The target was a bacterial alcohol dehydrogenase-like N-terminal domain-containing protein.

Target sequence: MSMQHVELKSFGLPREVCKMVDGPKLGSPSADEVNLRIEAAPINPAEILIMEGKYASKPPLPARLGIEGVQTITALGDGVQGFAVGDRVMSMGRANWAQEIKVPASTLIKVSTEAD

Starting nanobody, numbered sequentially: DVQLVESGGGLVQPGGSLRLSCAASGRSISDYPMGWFRQAPGKEREFVVAISSGGITHDAVSLEGRFTISRDNAKNTVYLQINSLRPEDTAVYYCASFDLRLDFGRRELIIRTYWGQGTLVTVSS

The two are predicted to dock like this:
């Protein structure tokens, strides 16, 4: 099975310009990167303007969406310190509307781990 | 139905401050992201500031931190504090709320936006 994510294909009405698509599974992270599973990915109001093509800086298309997210680390690059697989983190990347993402470890904020 | 009603707009002098209010009904603002947008005459609507359901705020970098969002959950009201007002801040200010349903298992993507009617802020030179 592929890795599902949301893709912005054109600019216009949000329900018309965004599509759930299948992409390749993530490979292993580079030395300073981590792989994250997305636990929650809220909508930031700025994303509506991005989708409508009314934001000051238009992304090149096709584009990823999801400025905010709460994630769990699923893999660590060889050089990553201070984190462990299973840690709950936040990343302020632009790709959080996805099952999984790969980001630089430098962008992470550790969140306290709670029991299920 | 979700309704958002902005108030507090008016005429202000440059360098002044203003606090806008957005009274919400039909949903609890503590459970949904809320945001402020503005539209100046002849320009496209632009993002000003937002607060997530978890309380994390995001603001437009070009506005240099002069705009602060806050909320009062007991009053179900969101506020926009505007400081150091400039003539270029003249605009209709809109409150907005958003729904996202993203379910990869069901392959569902639903995006909804709710807008208020707006309140006019005029900064005279």
């Amino acid at each position: 099975m592929s890795m599902q994510h949301v893709e912005l294909k054109s600019f216009g009405l949000p329900r018309e310009v965004c599509k759930m698509v299948d992409g390749p599974k993530l490979g292993s992270p580079s030395a300073d990167e981590v792989n994250l599973r997305i636990e929650a990915a809220p909508i930031n109001p700025a994303e509506i303007l991005i989708m409508e093509g009314k934001y000051a800086s238009k992304p090149p298309l096709p584009a990823r969406l999801g400025i905010e997210g709460v994630q769990t680390i699923t893999a660590l690059g060889d050089g990553v310190q201070g984190f462990a697989v299973g840690d709950r983190v936040m990343s302020m990347g632009r790709a959080n509307w996805a099952q999984e993402i790969k980001v630089p470890a430098s962008t992470l904020i550790k969140v306290s781990t709670e029991a299920d | 139905d979700v309704q958002l009603v902005e108030s507090g707009g008016g005429l202000v002098q440059p360098g002044g401050s203003l606090r806008l209010s957005c009274a919400a009904s039909g949903r609890s603002i503590s459970d949904y992201p809320m945001g402020w947008f503005r539209q100046a005459p002849g320009k496209e609507r632009e993002f000003v500031v937002a607060i997530s359901s978890g309380g994390i705020t995001h603001d437009a970098v070009s506005l240099e931190g002069r705009f602060t969002i806050s909320r009062d959950n007991a009053k179900n009201t969101v506020y926009l504090q505007i400081n150091s007002l400039r003539p270029e801040d003249t605009a209709v200010y809109y409150c907005a709320s958003f729904d996202l349903r993203l379910d990869f298992g069901r392959r569902e993507l639903i995006i909804r936006t709710y807008w208020g009617q707006g309140t006019l802020v005029t900064v005279s030179s």

Every structure and binding outcome here came from prediction, and none was measured.

## Trial 1: L102F and L109Y

We began in the binder's CDR3, where L102 rested against target V6, M20 and W97, and L109 against V6 and C18. The L102F/L109Y mutant was expected to bind far less avidly than the starting design, which remained our template, the best design so far. No reliable complex emerged. Perhaps the rings crowded these target strands, though either substitution could have been responsible.

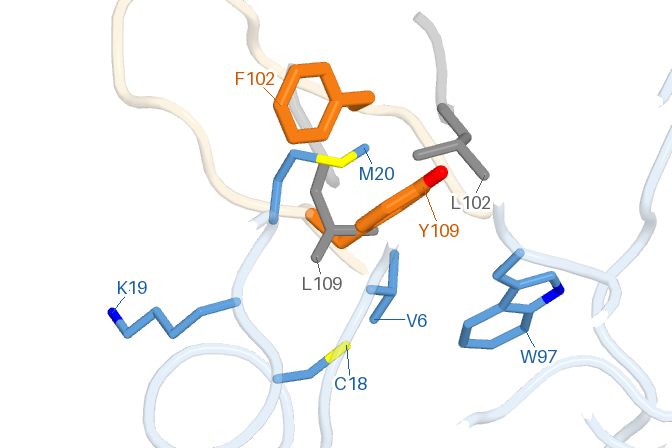
L102F and L109Y near target V6, C18, M20 and W97, with old side chains gray, new ones orange and target residues blue. The close-ups each come from a single predicted structure, whose polar contacts are dashed; the text follows the consensus of the predictions, so the two can differ.

## Trial 2: F98W and T113N

Also in CDR3, F98 touched target I43, P45 and I48, while T113 grazed I48. With F98W and T113N, predicted affinity increased, and this became the template. W98 held only I48, N113 made no lasting contact, and binder R45 lost its salt bridge to target E52. The contacts did not explain the gain.

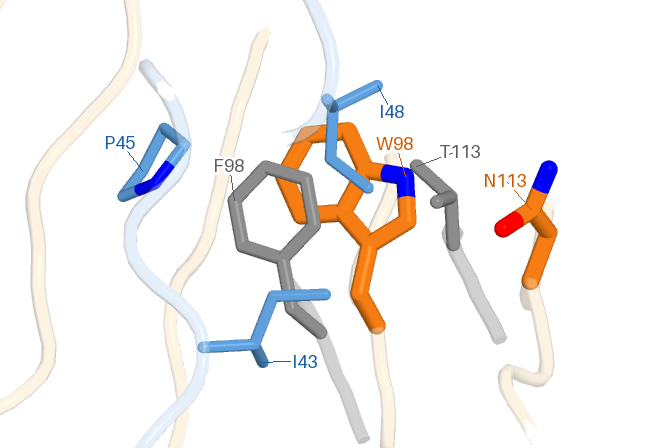
F98W and T113N with target I43, P45 and I48.

## Trial 3: N113T

Next, N113T restored threonine where asparagine had no regular target partner. Put simply, the binder was predicted to stick more tightly, and we kept the substitution. T113 also lacked a lasting contact, so any effect was probably indirect, perhaps on loop shape. The template now differed from the start only by F98W, which pointed to tryptophan as the source of the earlier gain.

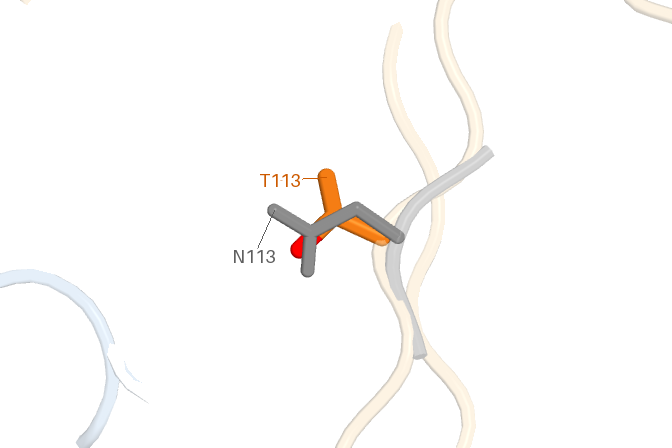
N113T, with no target residue near enough to draw.

## Trial 4: I56Y and L100W

In CDR2, I56 skimmed target E68, and in CDR3, L100 lay against target I43 and W97. Introducing I56Y and L100W lowered predicted binding sharply, so the template stood. Y56 only brushed N44 and E68. W100 kept leucine's partners, reached P42 and hydrogen-bonded to the A41 backbone, but binder W98 lost target I43 and binder H58 lost P45. The added bulk may have displaced its neighbours, though neither substitution was isolated.

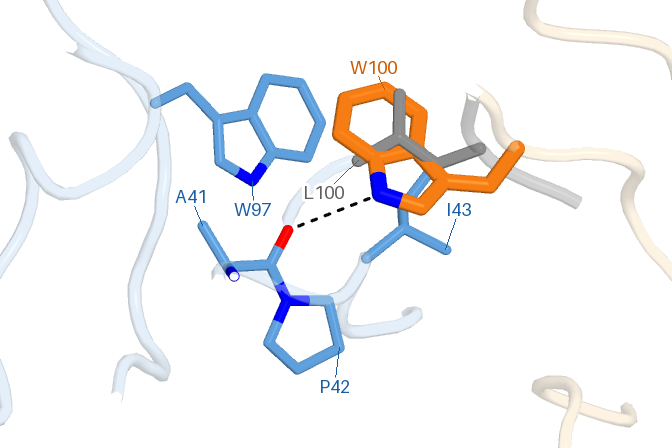
L100W with target A41, P42, I43 and W97.

## Trial 5: D99L, F104T and I111V

These substitutions all fell in CDR3. D99 grazed target I43, and I111 met P14, M51 and W97. F104 lay against target Q4, M20, A98 and Q99, with a backbone hydrogen bond to Q4. Together, D99L, F104T and I111V were predicted to weaken binding greatly, and we dropped them. The model found no dependable binding position. Shrinking F104 and I111 plausibly removed hydrophobic packing, but D99L could also have contributed.

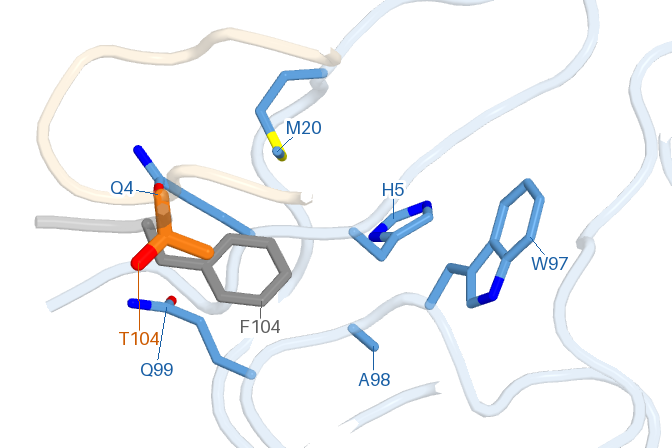
F104T with target Q4, H5, M20, W97, A98 and Q99.

## Trial 6: Y32L, S52D and W98L

Y32 in CDR1 had no consistent target contact, S52 in CDR2 skimmed target N44, P45 and E68, and W98 by now touched I43, P45 and I48. The Y32L/S52D/W98L mutant was expected to bind more avidly, and it became the template.

L98 settled against target I43, I48 and M51, and the binder's framework F37 gained P45, A46 and L49. The smaller leucine may have let this hydrophobic helix seat better. L32 remained out of contact, while D52 touched E68 despite their like charges. No single substitution could claim the credit.

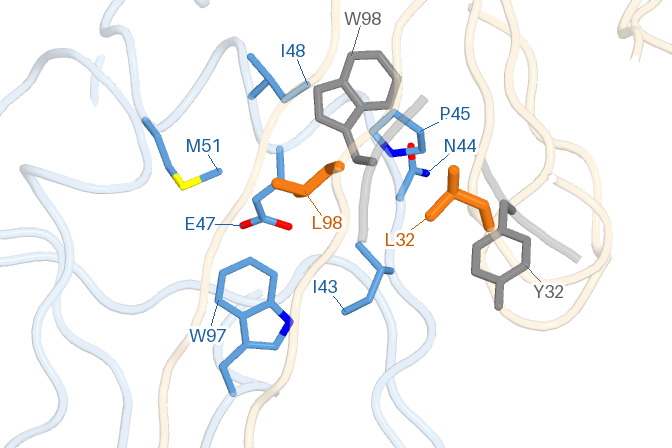
W98L and Y32L with target residues including I43, P45, I48 and M51.

## Trial 7: P33L

P33 in CDR1 nestled against target I43 and P45, where a loop enters a helix. With P33L, predicted affinity decreased steeply, and we kept proline. Leucine only grazed P45, binder F37 lost target A46, and binder D52 left E68. Proline's compact, rigid ring probably fitted this spot in a way that a longer, flexible side chain could not.

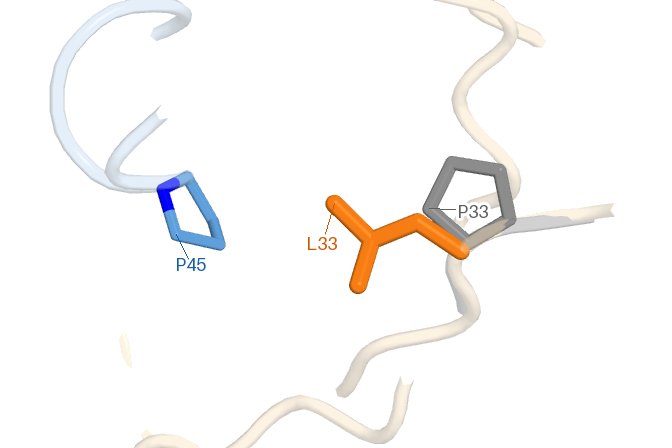
P33L near target P45, with the old binder laid onto the new pose.

## Trial 8: A96R, S97G and L109K

At the start of CDR3, A96 and S97 brushed target I48, while further along L109 covered V6, C18 and K19. Put simply, A96R, S97G and L109K were predicted to make the binder stick far less tightly, and were discarded. There was no trustworthy complex to inspect. Lysine would bring charge onto a largely hydrophobic patch beside target K19, but the bulky arginine or flexible glycine could equally have hurt.

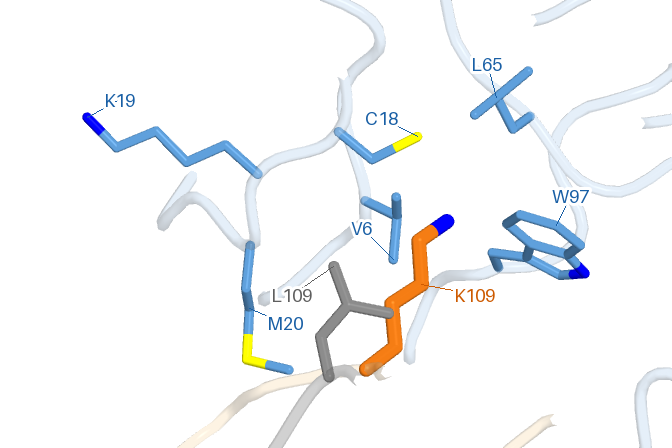
L109K near target V6, C18, K19 and M20, with the variant laid onto the earlier design's pose.

## Trial 9: I111Y

I111 in CDR3 sat against target P14, R15 and C18. Introducing I111Y greatly lowered predicted binding, leaving the template unchanged. Tyrosine kept P14 and R15 and exchanged C18 for M51. Over in CDR2, however, S53 lost its hydrogen bonds to the target's I43 backbone. The larger ring may have nudged the binder enough to break those distant bonds.

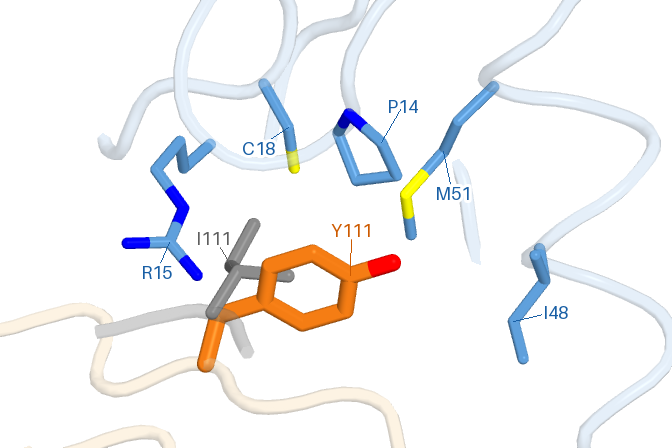
I111Y with target P14, R15, C18, I48 and M51.

## Trial 10: R107G

R107 in CDR3 hydrogen-bonded to target Q4 and formed a salt bridge with D22. R107G was predicted to weaken binding, plainly though not drastically, and was not kept. Glycine only skimmed Q4 and M20. Nearby, binder F104 lost its backbone hydrogen bond to Q4, and binder L102 lost V6. Arginine therefore seemed both to supply polar contacts and to steady the loop against the target's strands.

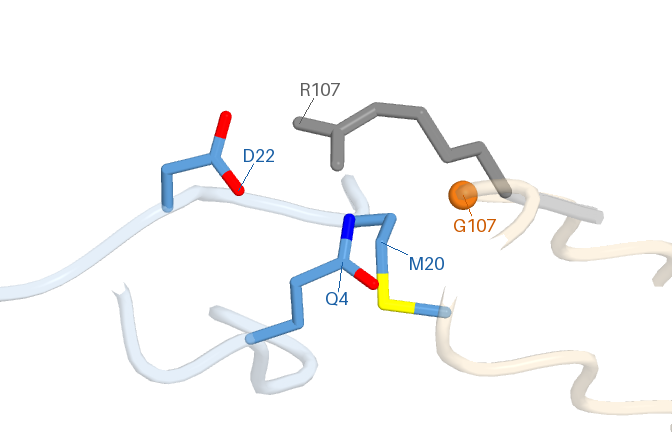
R107G with target Q4, M20 and D22.

## Trial 11: L98Y and F104L

Back among the hydrophobic CDR3 residues, L98 contacted target I43, I48 and M51, and F104 spanned Q4, H5, M20, A98 and Q99. The L98Y/F104L mutant was expected to bind much less avidly, so we set it aside. Its placement on the target was uncertain. Since position 98 had already accommodated aromatic rings, losing the broad face of F104 was a reasonable suspect, although tyrosine's hydroxyl might also have fitted poorly.

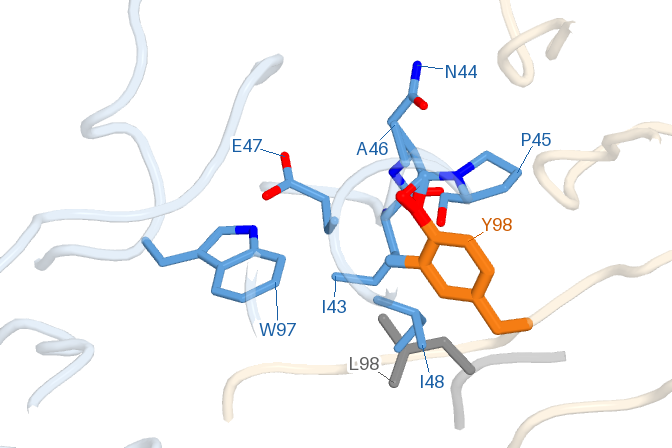
L98Y with target residues including I43, P45, I48 and W97.

## Trial 12: P33I and A50I

Binder P33 and A50, the latter in CDR2, both touched target P45, and P33 also met I43. With P33I and A50I, predicted affinity fell far below the template's, and neither was retained. No convincing binding arrangement appeared. The branched side chains may have crowded P45, though replacing the proline alone might have been enough.

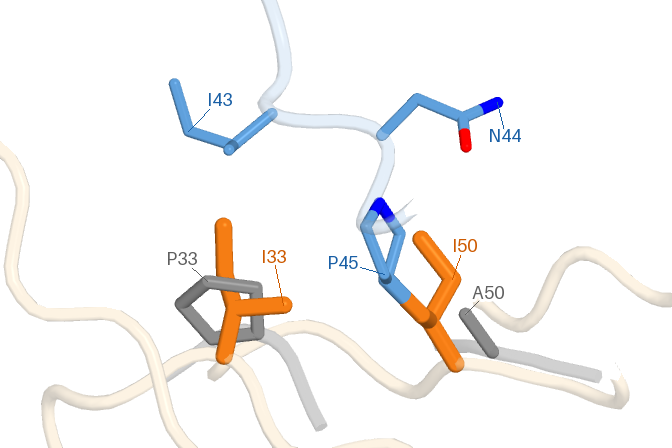
P33I and A50I with target I43, N44 and P45.

## Trial 13: L98P and L100G

Binder L98 and L100 shared target I43, with L98 also reaching I48 and M51, and L100 reaching W97. Put simply, L98P and L100G were predicted to loosen the binder's grip greatly, and the template stayed. The binder shifted, with P98 only brushing I43 and P45, and G100 only brushing I43. Binder P33 slid toward target P42, N44 and E68. The pair probably removed hydrophobic support and altered the CDR3 backbone.

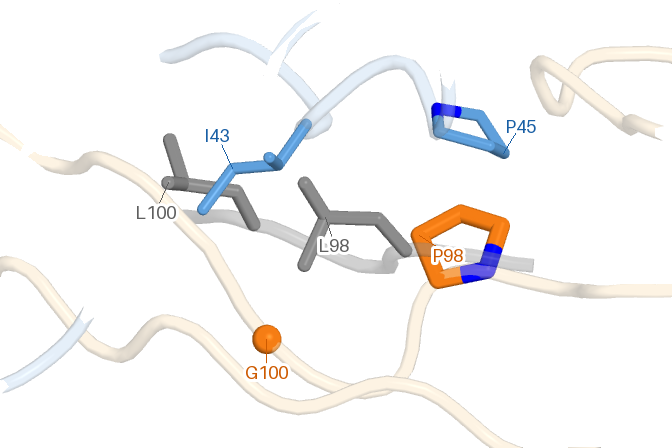
L98P and L100G near target I43 and P45, with the old binder laid onto the new pose.

## Trial 14: L100F

Here L100F alone changed the leucine lying against target I43 and W97. Introducing it left predicted binding about the same, so the template kept leucine. Phenylalanine touched the same residues, suggesting that this site accepted a somewhat larger hydrophobic group without rewarding it.

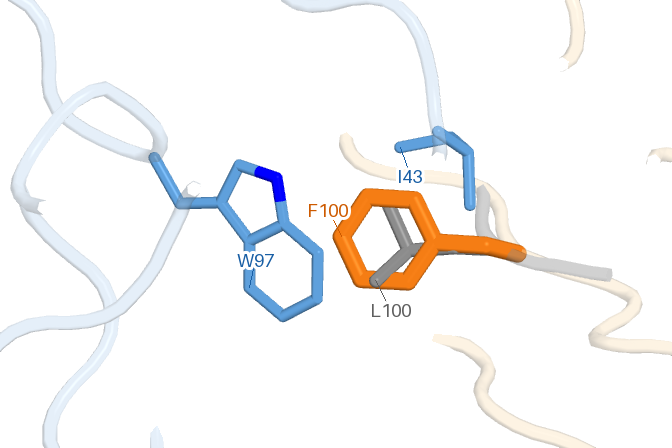
L100F with target I43 and W97.

## Trial 15: P33D

P33D put an acid in place of the proline resting on target I43 and P45. It was predicted to weaken binding severely, and we did not adopt it. Aspartate made no lasting contact, and as with P33L, binder F37 lost target A46 and binder D52 left E68. Similar losses from hydrophobic and charged replacements suggested that proline's shape and rigidity mattered most.

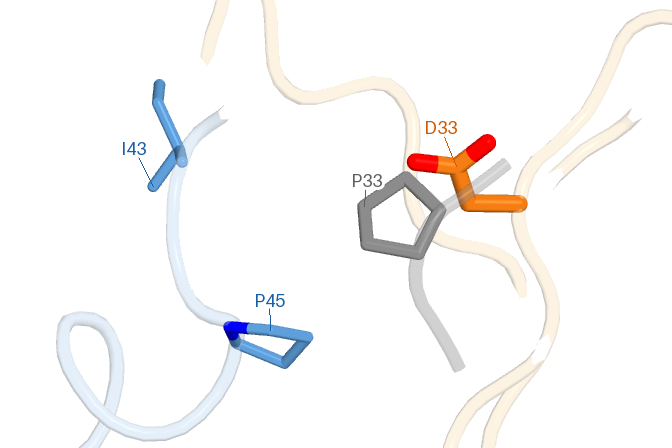
P33D with target I43 and P45.

## Trial 16: L100R

L100R placed a positive charge where leucine met target I43 and W97. The mutant was expected to bind far less avidly, and it was not carried forward. Arginine kept I43 but lost W97, and binder S53 lost its hydrogen bonds to the I43 backbone. A long, charged side chain apparently suited this hydrophobic site poorly.

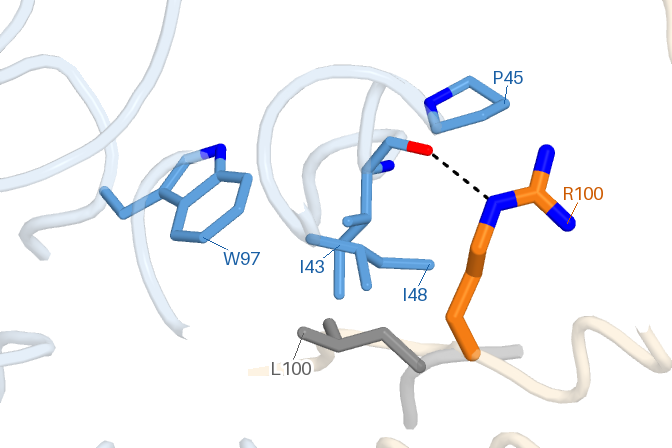
L100R with target I43, P45, I48 and W97.

## What this target wanted

The best design came from trial 6 and differed from the start by Y32L, S52D and F98L. Its modelled interface was confident, and it was predicted to bind far better than the start.

Final sequence: DVQLVESGGGLVQPGGSLRLSCAASGRSISDLPMGWFRQAPGKEREFVVAIDSGGITHDAVSLEGRFTISRDNAKNTVYLQINSLRPEDTAVYYCASLDLRLDFGRRELIIRTYWGQGTLVTVSS

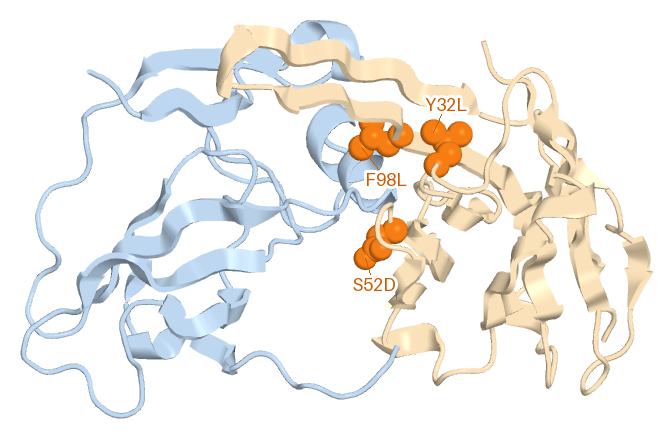
The final complex, with the target pale blue, the binder pale orange and side chains that differ from the start as orange spheres.

Around target I43 and the P45 helix, the predictions favored a close hydrophobic fit: binder P33, leucine at 98, and leucine or phenylalanine at 100, supported by F37, F47 and A50. Binder S53 hydrogen-bonded to the I43 backbone, and H58 to target E68.

Along the target's strands, they favored keeping binder R107 for Q4 and D22, and I111 beside C18 and the P14 helix. Hydrophobic L102, F104 and L109 covered the rest, although these were only ever changed in combinations.

The predictions argued against replacing P33, putting arginine at 100 or tyrosine at 111, and removing the R107 side chain. Extra bulk deserved caution, because a new local contact often came with losses elsewhere in the interface.